# Minibinder mutations against peptide deformylase

The target was peptide deformylase from the Parcubacteria group.

Target sequence: MKILTVENEKEEKLLRQKTKEIEIPLDLKIKKIIPEMKEIMKKNDGVGLSANQIGLPWRFFVAEYQNKSYVLINPKILKHSKKIILAEEGCLSVPNFVGLVSRYESIIIEAFNSNNKKIKIKAKNMLARIFQHEIDHLDGIIFTDKAKKIYQINNKNEK

Starting binder sequence: MKTATITTKAGNVYTVIDDRPYVILRNEDTGEELPLHPDEGGFNWSPDRRLRRLLTAAVKELRR

Computed backbone of the complex, before any changes:
């Protein structure tokens, strides 16, 4: 499996599709893919990866932050702070660009984990930003859609 | 004001400026200045892991 990028027209079409909610309890097929997604995210030094970034139509993402691993299935933001933070975001699917994006400082997110349990997570700051970024992916929204300013980096490519 | 220079393998040159609460990444080819919000876990983006590693090292040095 590879990470899809906006540099390819067919891949961008897939990135723009809204994902489908997953029936609980999880199909064994989905359970087996979760470790594979975590491995792909880790190999690419990512902090989050949504299923549609690898061409899967299912509504889940994986994330890792501060040595904690997250699997969020059918994620839904229940509550959010009034306070927003403007900060940088990048994406494995949008190489060579960074954007300044406003996100809620904190959220309460509800999802199912890989053991079919409903969970709630209160996330703040960077973790909240990661979760909001990944939920957008599941809706076919990419950070460049929301960025106040976009910066190109790596103007010269490595060979 | 403390600064550091990053040069990537491809020859991209950046100046890293410690301007708390931000770290400013200035692209020396374009002059654009990107404000970054480093936290204890590193940076919020990973568009290029080599640049991210160089940037992390530079910030650690500036804040020593």
């Amino acid at each position: 499996m590879k990470i899809l990028t906006v540099e390819n027209e067919k891949e961008e079409k897939l990135l723009r599709q809204k994902t489908k909610e997953i029936e609980i309890p999880l199909d064994l097929k989905i359970k087996k893919i979760i470790p594979e997604m975590k491995e792909i995210m880790k190999k690419n030094d990512g902090v989050g990866l949504s299923a549609n970034q690898i061409g899967l139509p299912w509504r889940f993402f994986v994330a890792e932050y501060q040595n904690k691993s997250y699997v969020l299935i059918n994620p839904k933001i229940l509550k959010h702070s009034k306070k927003i933070i403007l900060a940088e975001e990048g994406c494995l699917s949008v190489p060579n660009f960074v954007g300044l994006v406003s996100r809620y400082e904190s959220i309460i997110i509800e999802a199912f984990n890989s053991n079919n349990k409903k969970i709630k997570i209160k996330a703040k700051n960077m973790l909240a930003r990661i979760f909001q970024h990944e939920i957008d992916h599941l809706d076919g929204i990419i950070f460049t859609d929301k960025a106040k300013k976009i910066y190109q980096i790596n103007n010269k490519n490595e060979k | 004001m403390k600064t550091a220079t990053i040069t990537t393998k491809a020859g991209n040159v950046y100046t890293v400026i410690d301007d708390r609460p931000y770290v400013i990444l200035r692209n020396e080819d374009t002059g654009e200045e990107l404000p970054l919000h480093p936290d204890e876990g590193g940076f919020n983006w990973s568009p290029d892991r080599r640049l991210r590693r160089l940037l992390t090292a530079a910030v650690k040095e500036l804040r020593r």

No binder here was made or assayed; all structures and binding effects are computed predictions.

## Trial 1: p.Trp45Phe, p.Asp48Asn

With p.Trp45Phe and p.Asp48Asn in the binder's loop, the modelled complex seemed more loosely bound, so the starting design remained the template. Trp45 had lain against target Glu88, Glu89, Gly90, Val98 and Ile153, whereas the smaller Phe reached only Val98. Asn48 rested against target Asn155, without Asp48's hydrogen bond to target Asn154.

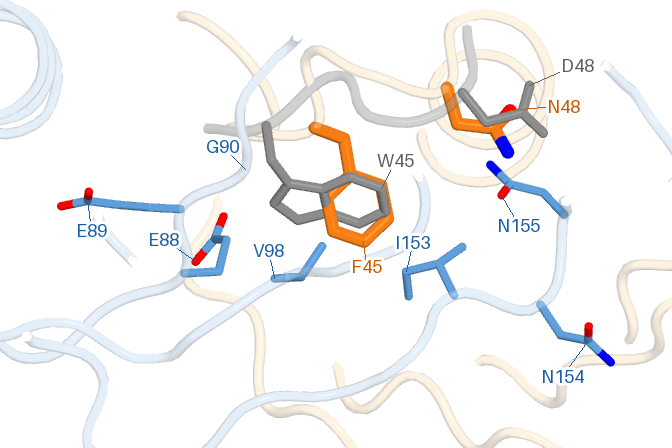
p.Trp45Phe and p.Asp48Asn near target Glu88, Val98 and Asn154, with old side chains gray, new ones orange and target residues blue. Only one of the repeated predictions is pictured each time, with dashes for its possible hydrogen bonds; only those that persist from model to model count as bonds in the text.

## Trial 2: p.Lys9Glu, p.Asp39His

Due to p.Lys9Glu and p.Asp39His, the predicted interaction was severely undermined, and no reliable pose emerged. In the template's loops, Lys9 had touched target Glu158 and Asp39 had hydrogen-bonded to target Tyr65. Charge repulsion at the first site or a lost bond at the second could have been responsible.

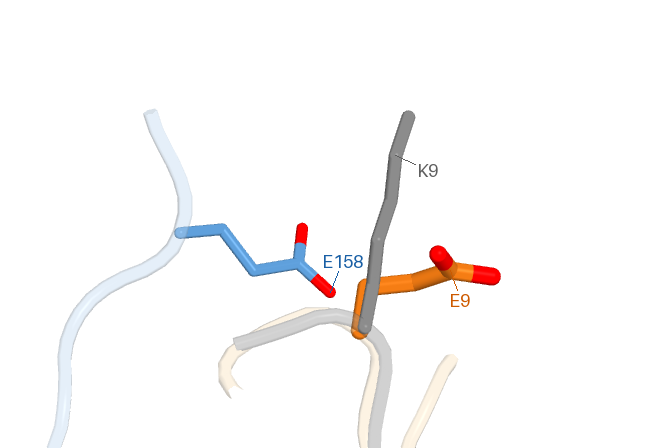
p.Lys9Glu beside target Glu158, with the variant overlaid on the template's pose.

## Trial 3: p.Trp45Phe, p.Ser46Leu

The pair p.Trp45Phe and p.Ser46Leu was highly favorable for predicted binding and gave the new template. This time Phe45 settled among target Val47, Glu89, Met126, Arg129, Ile130 and His133, forming a backbone hydrogen bond with target Gly90. Leu46 gave up serine's bond to the target Asp45 backbone and only grazed target Val98. Since Phe45 had missed this pocket in trial 1, Leu46 may have helped by reshaping the loop.

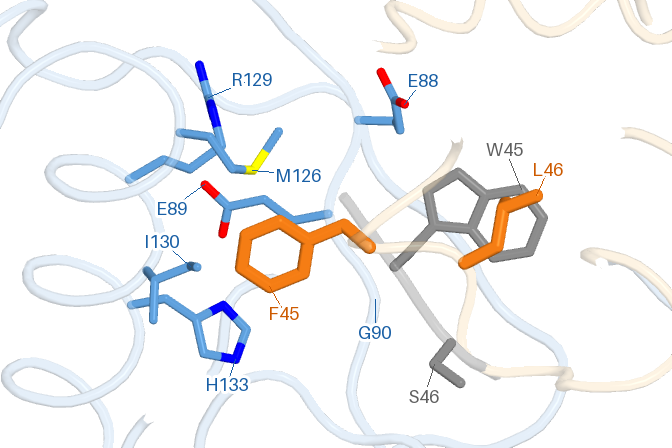
p.Trp45Phe and p.Ser46Leu with target Glu89, Gly90, Met126, Ile130 and His133.

## Trial 4: p.Lys9Asp, p.Leu51Asp

Together, p.Lys9Asp and p.Leu51Asp likely disfavored complex formation strongly, and the model found no dependable pose. Binder position 9 again brought an acid toward target Glu158. Leu51, in the binder's helix, had leaned on target Ile153, a nonpolar partner poorly suited to aspartate.

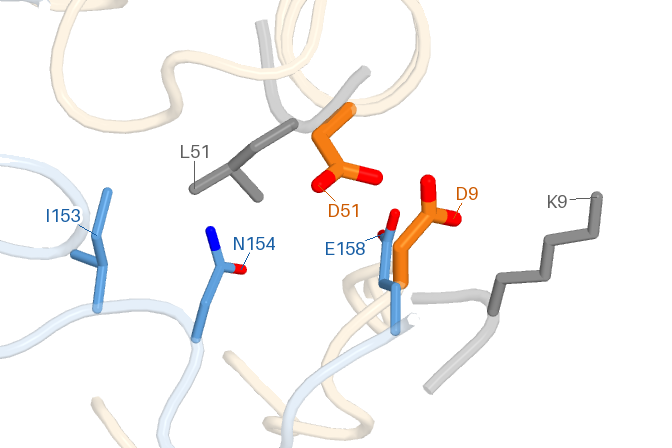
p.Leu51Asp and p.Lys9Asp overlaid on the template's pose near target Ile153, Asn154 and Glu158.

## Trial 5: p.Gly11Glu, p.Pro35Val

With p.Gly11Glu and p.Pro35Val, the modelled complex seemed far more loosely bound and its arrangement was uncertain. In the binder's second strand, Gly11 had made a backbone hydrogen bond to target Lys156, perhaps leaving little room for a side chain. In the fourth strand, Pro35 had rested on target Leu100.

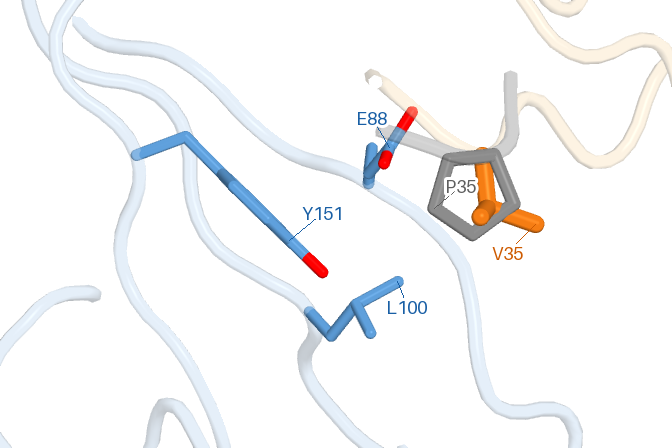
p.Pro35Val with target Glu88, Leu100 and Tyr151.

## Trial 6: p.Leu34Phe, p.His37Pro

Due to p.Leu34Phe and p.His37Pro, the predicted interaction was badly undermined, leaving no trustworthy pose. Binder Leu34 had fitted against target Val98 and Tyr151, where a ring may have been too bulky. Binder His37 had bonded to target Glu88 through both side chain and backbone. Proline, lacking an amide hydrogen, could have disrupted that pairing.

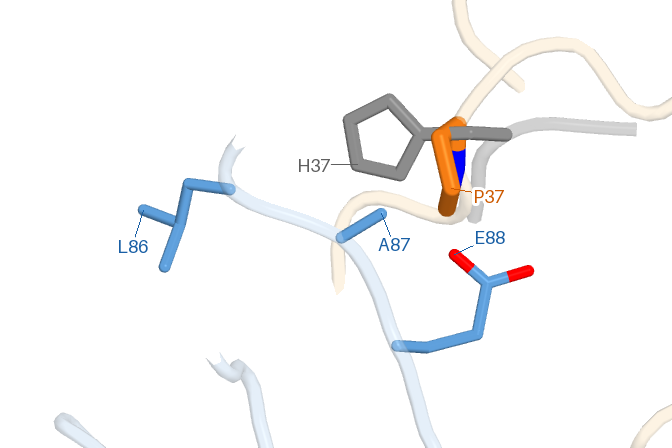
p.His37Pro overlaid on the template's pose beside target Leu86, Ala87 and Glu88.

## Trial 7: p.Pro47Lys, p.Arg49Ala

The combination of p.Pro47Lys and p.Arg49Ala was very unfavorable for predicted binding. In the binder's loop, Lys47 kept proline's contacts with target Gly90 and Cys91 but traded Val98 and Ile153 for Leu92. In the helix, Ala49 lost the salt bridge to target Asp45. Binder Arg52 formed one instead, apparently without making up the loss.

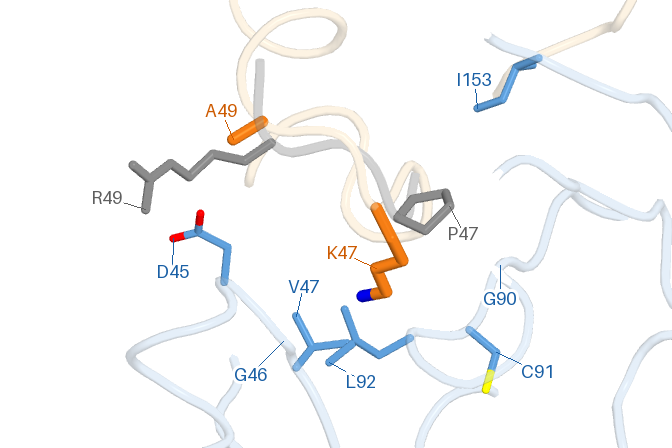
p.Pro47Lys and p.Arg49Ala with target Asp45, Gly90, Cys91, Leu92 and Ile153.

## Trial 8: p.Thr8Lys, p.Asn12Gln

p.Thr8Lys with p.Asn12Gln likely disfavored complex formation by a wide margin. Lys8, in the binder's first strand, turned a faint contact with target Asn154 into a hydrogen bond. However, the longer Gln12 lost asparagine's bonds to the backbone of target Asn155 and Lys156, and binder Ala10 left the target's C-terminal tail. That looser hold plausibly outweighed the gain.

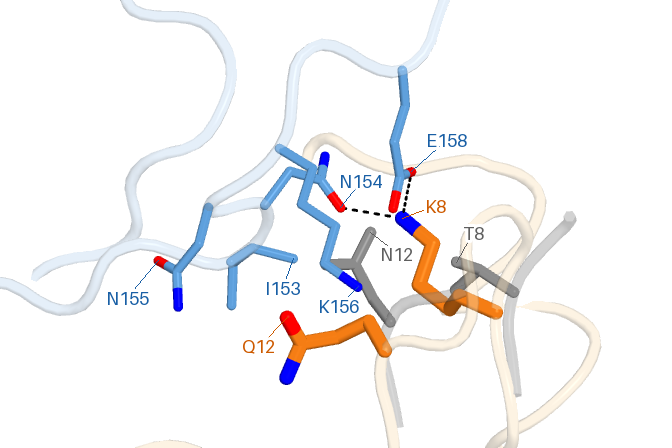
p.Asn12Gln and p.Thr8Lys with target Asn154, Asn155, Lys156 and Glu158.

## Trial 9: p.Tyr14Phe, p.Leu34Phe, p.Asn44Asp, p.Asp48Thr

With p.Tyr14Phe, p.Leu34Phe, p.Asn44Asp and p.Asp48Thr, the modelled complex seemed much more loosely bound and could not be placed reliably. Binder Tyr14 and Asp48 had both hydrogen-bonded to target Asn154, and Phe14 had no hydroxyl to offer. Asp44 brought charge toward nonpolar target Val47 and Met126, while Phe34 again risked crowding. No single cause could be separated.

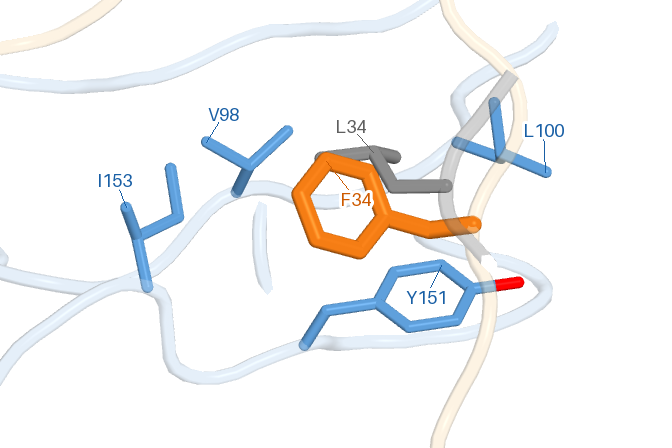
p.Leu34Phe with target Val98, Leu100, Tyr151 and Ile153.

## Trial 10: p.Ala10His, p.Gly11Tyr

Due to p.Ala10His and p.Gly11Tyr, the predicted interaction was undermined. Binder His10 touched target Asn154 and Glu158 but lost alanine's contacts with Lys156 and Asn157. Tyr11 dropped glycine's backbone bond and found no stable partner. Small residues appeared to let the tail lie closer.

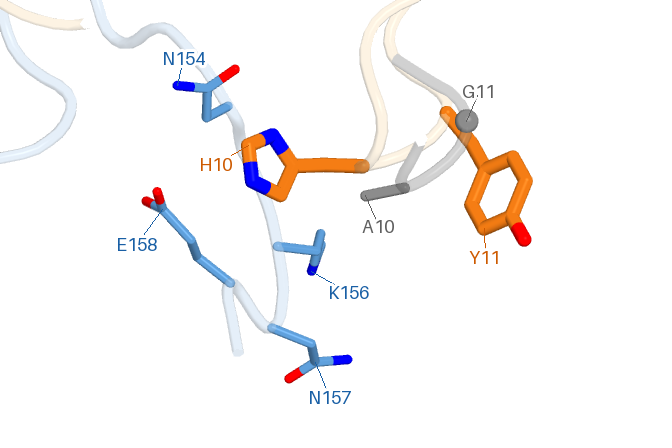
p.Ala10His and p.Gly11Tyr with target Asn154, Lys156, Asn157 and Glu158.

## Trial 11: p.His37Leu, p.Asp39Glu, p.Phe45Trp, p.Arg50Glu

The set p.His37Leu, p.Asp39Glu, p.Phe45Trp and p.Arg50Glu was favorable for predicted binding and was carried forward as the template. Trp45 occupied phenylalanine's pocket and added a hydrogen bond to the target Glu88 backbone, which its indole NH could supply. Leu37 lost histidine's side-chain bond to that residue but kept the backbone one. Glu39 stayed bonded to target Tyr65 and also reached target Met126. Glu50 gave up only a marginal contact with target Glu158. The credit could not be divided.

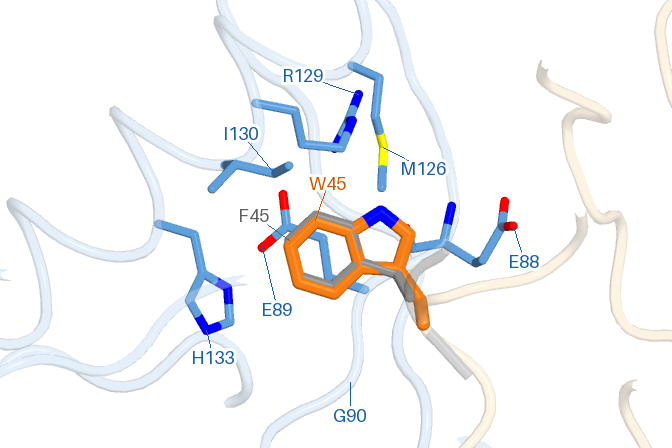
p.Phe45Trp with target Glu88, Glu89, Met126, Arg129, Ile130 and His133.

## Trial 12: p.Thr30Leu, p.Glu40Tyr

The loop mutations p.Thr30Leu and p.Glu40Tyr likely disfavored complex formation. Leu30 lay against target Gln152 and Asn155, where threonine had scarcely reached. Tyr40 exchanged a hydrogen bond to target Gln66 for contact with target Ile85 and Asn125. Binder Tyr14 and Tyr22 lost their bonds to target Asn154 and Leu86, respectively, suggesting that the added bulk shifted the binder.

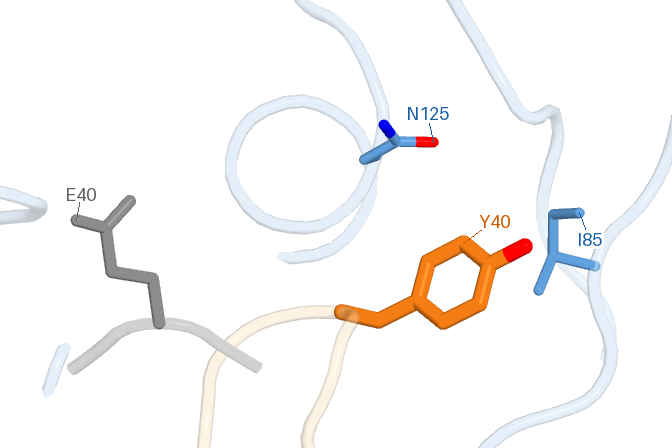
p.Glu40Tyr near target Ile85 and Asn125, with the old binder overlaid on the new pose.

## Trial 13: p.Glu39Arg, p.Leu46Gln

With p.Glu39Arg and p.Leu46Gln, the modelled complex seemed far more loosely bound, with no credible pose. Arg39 reversed the charge of the binder residue that had engaged target Tyr65 and Met126. Leu46 had hardly touched the target, so any effect of Gln46 may have come through loop shape.

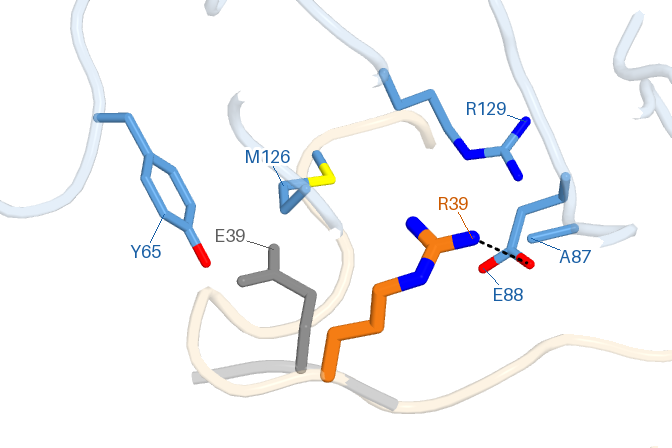
p.Glu39Arg with target Tyr65, Met126 and Arg129.

## Trial 14: p.Thr8Lys, p.Glu32Leu

Due to p.Thr8Lys and p.Glu32Leu, the predicted interaction was greatly undermined. Lys8 formed a salt bridge with target Glu158, and Leu32, in the fourth strand, kept contact with target Tyr151 while adding Gln152. Yet binder Ala10 and Gly11 both lost target Lys156. As in trial 8, Lys8 may have drawn the tail out of place.

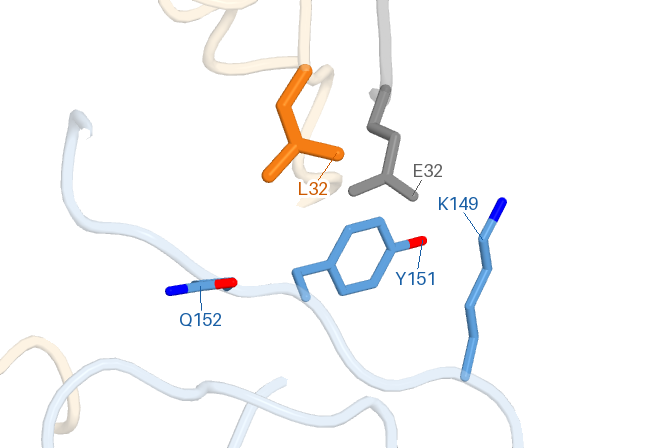
p.Glu32Leu with target Lys149, Tyr151 and Gln152.

## Trial 15: p.Leu36Phe, p.Asn44Ala

p.Leu36Phe with p.Asn44Ala was strongly unfavorable for predicted binding. Binder Phe36 met target Glu88 just as leucine had, while the short Ala44 only brushed target Val47, on which asparagine had rested. Binder Tyr22 and Glu39 lost their bonds to target Leu86 and Tyr65, respectively. The local changes did not fully explain so large a drop.

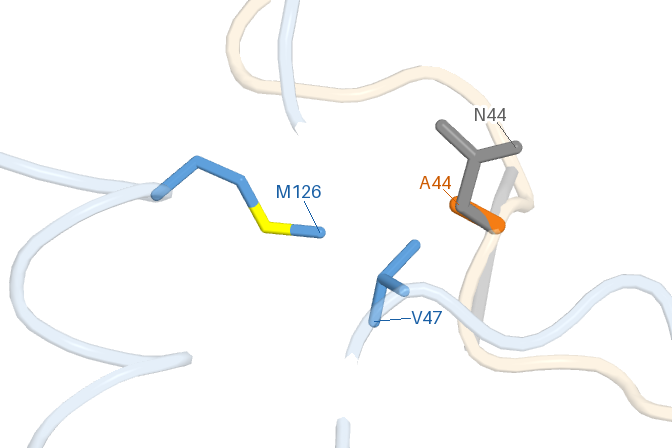
p.Asn44Ala with target Val47 and Met126.

## Trial 16: p.Leu34Asp, p.Glu39Ile, p.Trp45Lys, p.Pro47Lys

Combining p.Leu34Asp, p.Glu39Ile, p.Trp45Lys and p.Pro47Lys likely disfavored complex formation severely, and no convincing pose was found. Charges replaced the binder's nonpolar contacts with target Val98, Ile153 and the pocket around Ile130. The Ile39 side chain also could not hydrogen-bond to target Tyr65. Any of these might have sufficed.

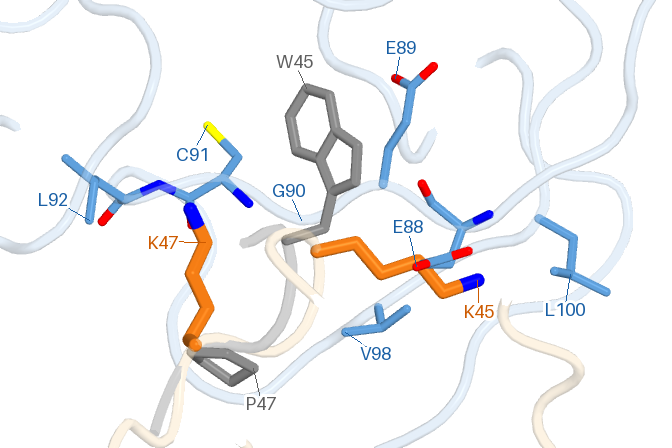
p.Trp45Lys and p.Pro47Lys overlaid on the template's pose near target Glu88, Gly90, Leu92 and Val98.

## Trial 17: p.Pro47Met, p.Arg49Asn

With p.Pro47Met and p.Arg49Asn, the modelled complex seemed more loosely bound. Met47 left proline's partners, target Asn96 and Ile153, for Gly90, Cys91 and Leu92, much as lysine had. Asn49 reduced the salt bridge with target Asp45 to a hydrogen bond. Binder Trp45 also lost its bond to target Glu88, perhaps because the loop lacked proline's rigidity.

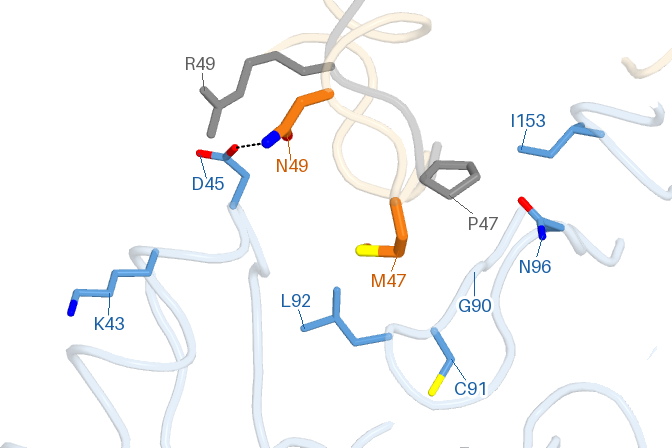
p.Pro47Met and p.Arg49Asn with target Asp45, Cys91, Leu92, Asn96 and Ile153.

## Trial 18: p.Glu39Asp, p.Asn44Pro

Due to p.Glu39Asp and p.Asn44Pro, the predicted interaction was reinforced, and this variant became the template. Asp39 preserved glutamate's contacts with target Tyr65 and Met126. Pro44 kept asparagine's contact with target Val47 and added Met126, although binder Trp45 no longer reached Val47. Proline may have suited this nonpolar patch and stiffened the loop, but it was not tried alone.

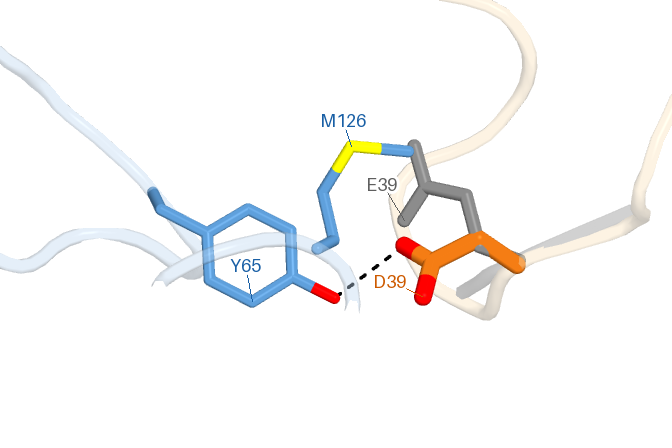
p.Glu39Asp with target Tyr65 and Met126.

## Trial 19: p.Leu36His, p.Asp39Tyr, p.Trp45Tyr, p.Arg52Ser

Together, p.Leu36His, p.Asp39Tyr, p.Trp45Tyr and p.Arg52Ser likely disfavored complex formation heavily, leaving the pose unresolved. Tyr45 would have brought a hydroxyl into the pocket, and Tyr39 removed the acid beside target Tyr65. Ser52 was probably too short for the helix's bond to the target Asp45 backbone, and His36 replaced the leucine lying against target Glu88.

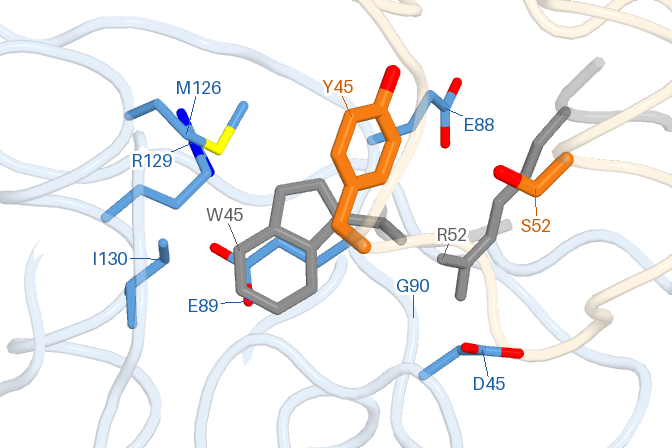
p.Trp45Tyr and p.Arg52Ser with target Asp45, Glu88, Met126 and Ile130.

## Final design

The best design came from trial 18. It had a confidently modelled interface and was predicted to bind far better than the start, from which it differed by p.His37Leu, p.Asn44Pro, p.Ser46Leu and p.Arg50Glu.

Final binder sequence: MKTATITTKAGNVYTVIDDRPYVILRNEDTGEELPLLPDEGGFPWLPDRELRRLLTAAVKELRR

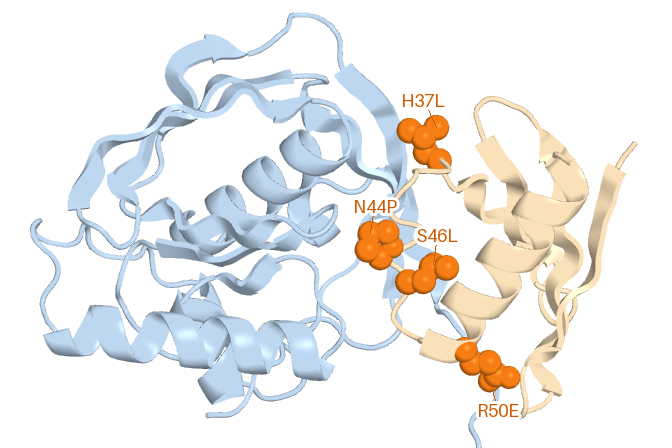
The final complex, with the target pale blue, the binder pale orange and side chains that differ from the start as orange spheres.

## What the predictions favored

The predictions favored Trp or Phe at binder position 45, seated among target Met126, Arg129, Ile130 and His133, an arrangement seen only alongside Leu46. Prolines at 44 and 47 flanked it in the best design. Binder Leu34 and Pro35 covered target Val98, Leu100 and Tyr151, while position 37 paired with the target Glu88 backbone. The preferred polar anchors were Asp or Glu at 39 for target Tyr65, and Arg49 and Arg52 for target Asp45. The target's tail was best held by small Ala10 and Gly11, with hydrogen bonds from binder Asn12, Tyr14 and Asp48.

Although mutations were always tried in combination, the predictions argued against acids at binder position 9, lysine at 8, bulk at 10, 11 or 34, proline at 37, long side chains at 47 and charges on nonpolar contacts. New contacts generally did not improve predicted binding when they displaced the tail's backbone hydrogen bonds.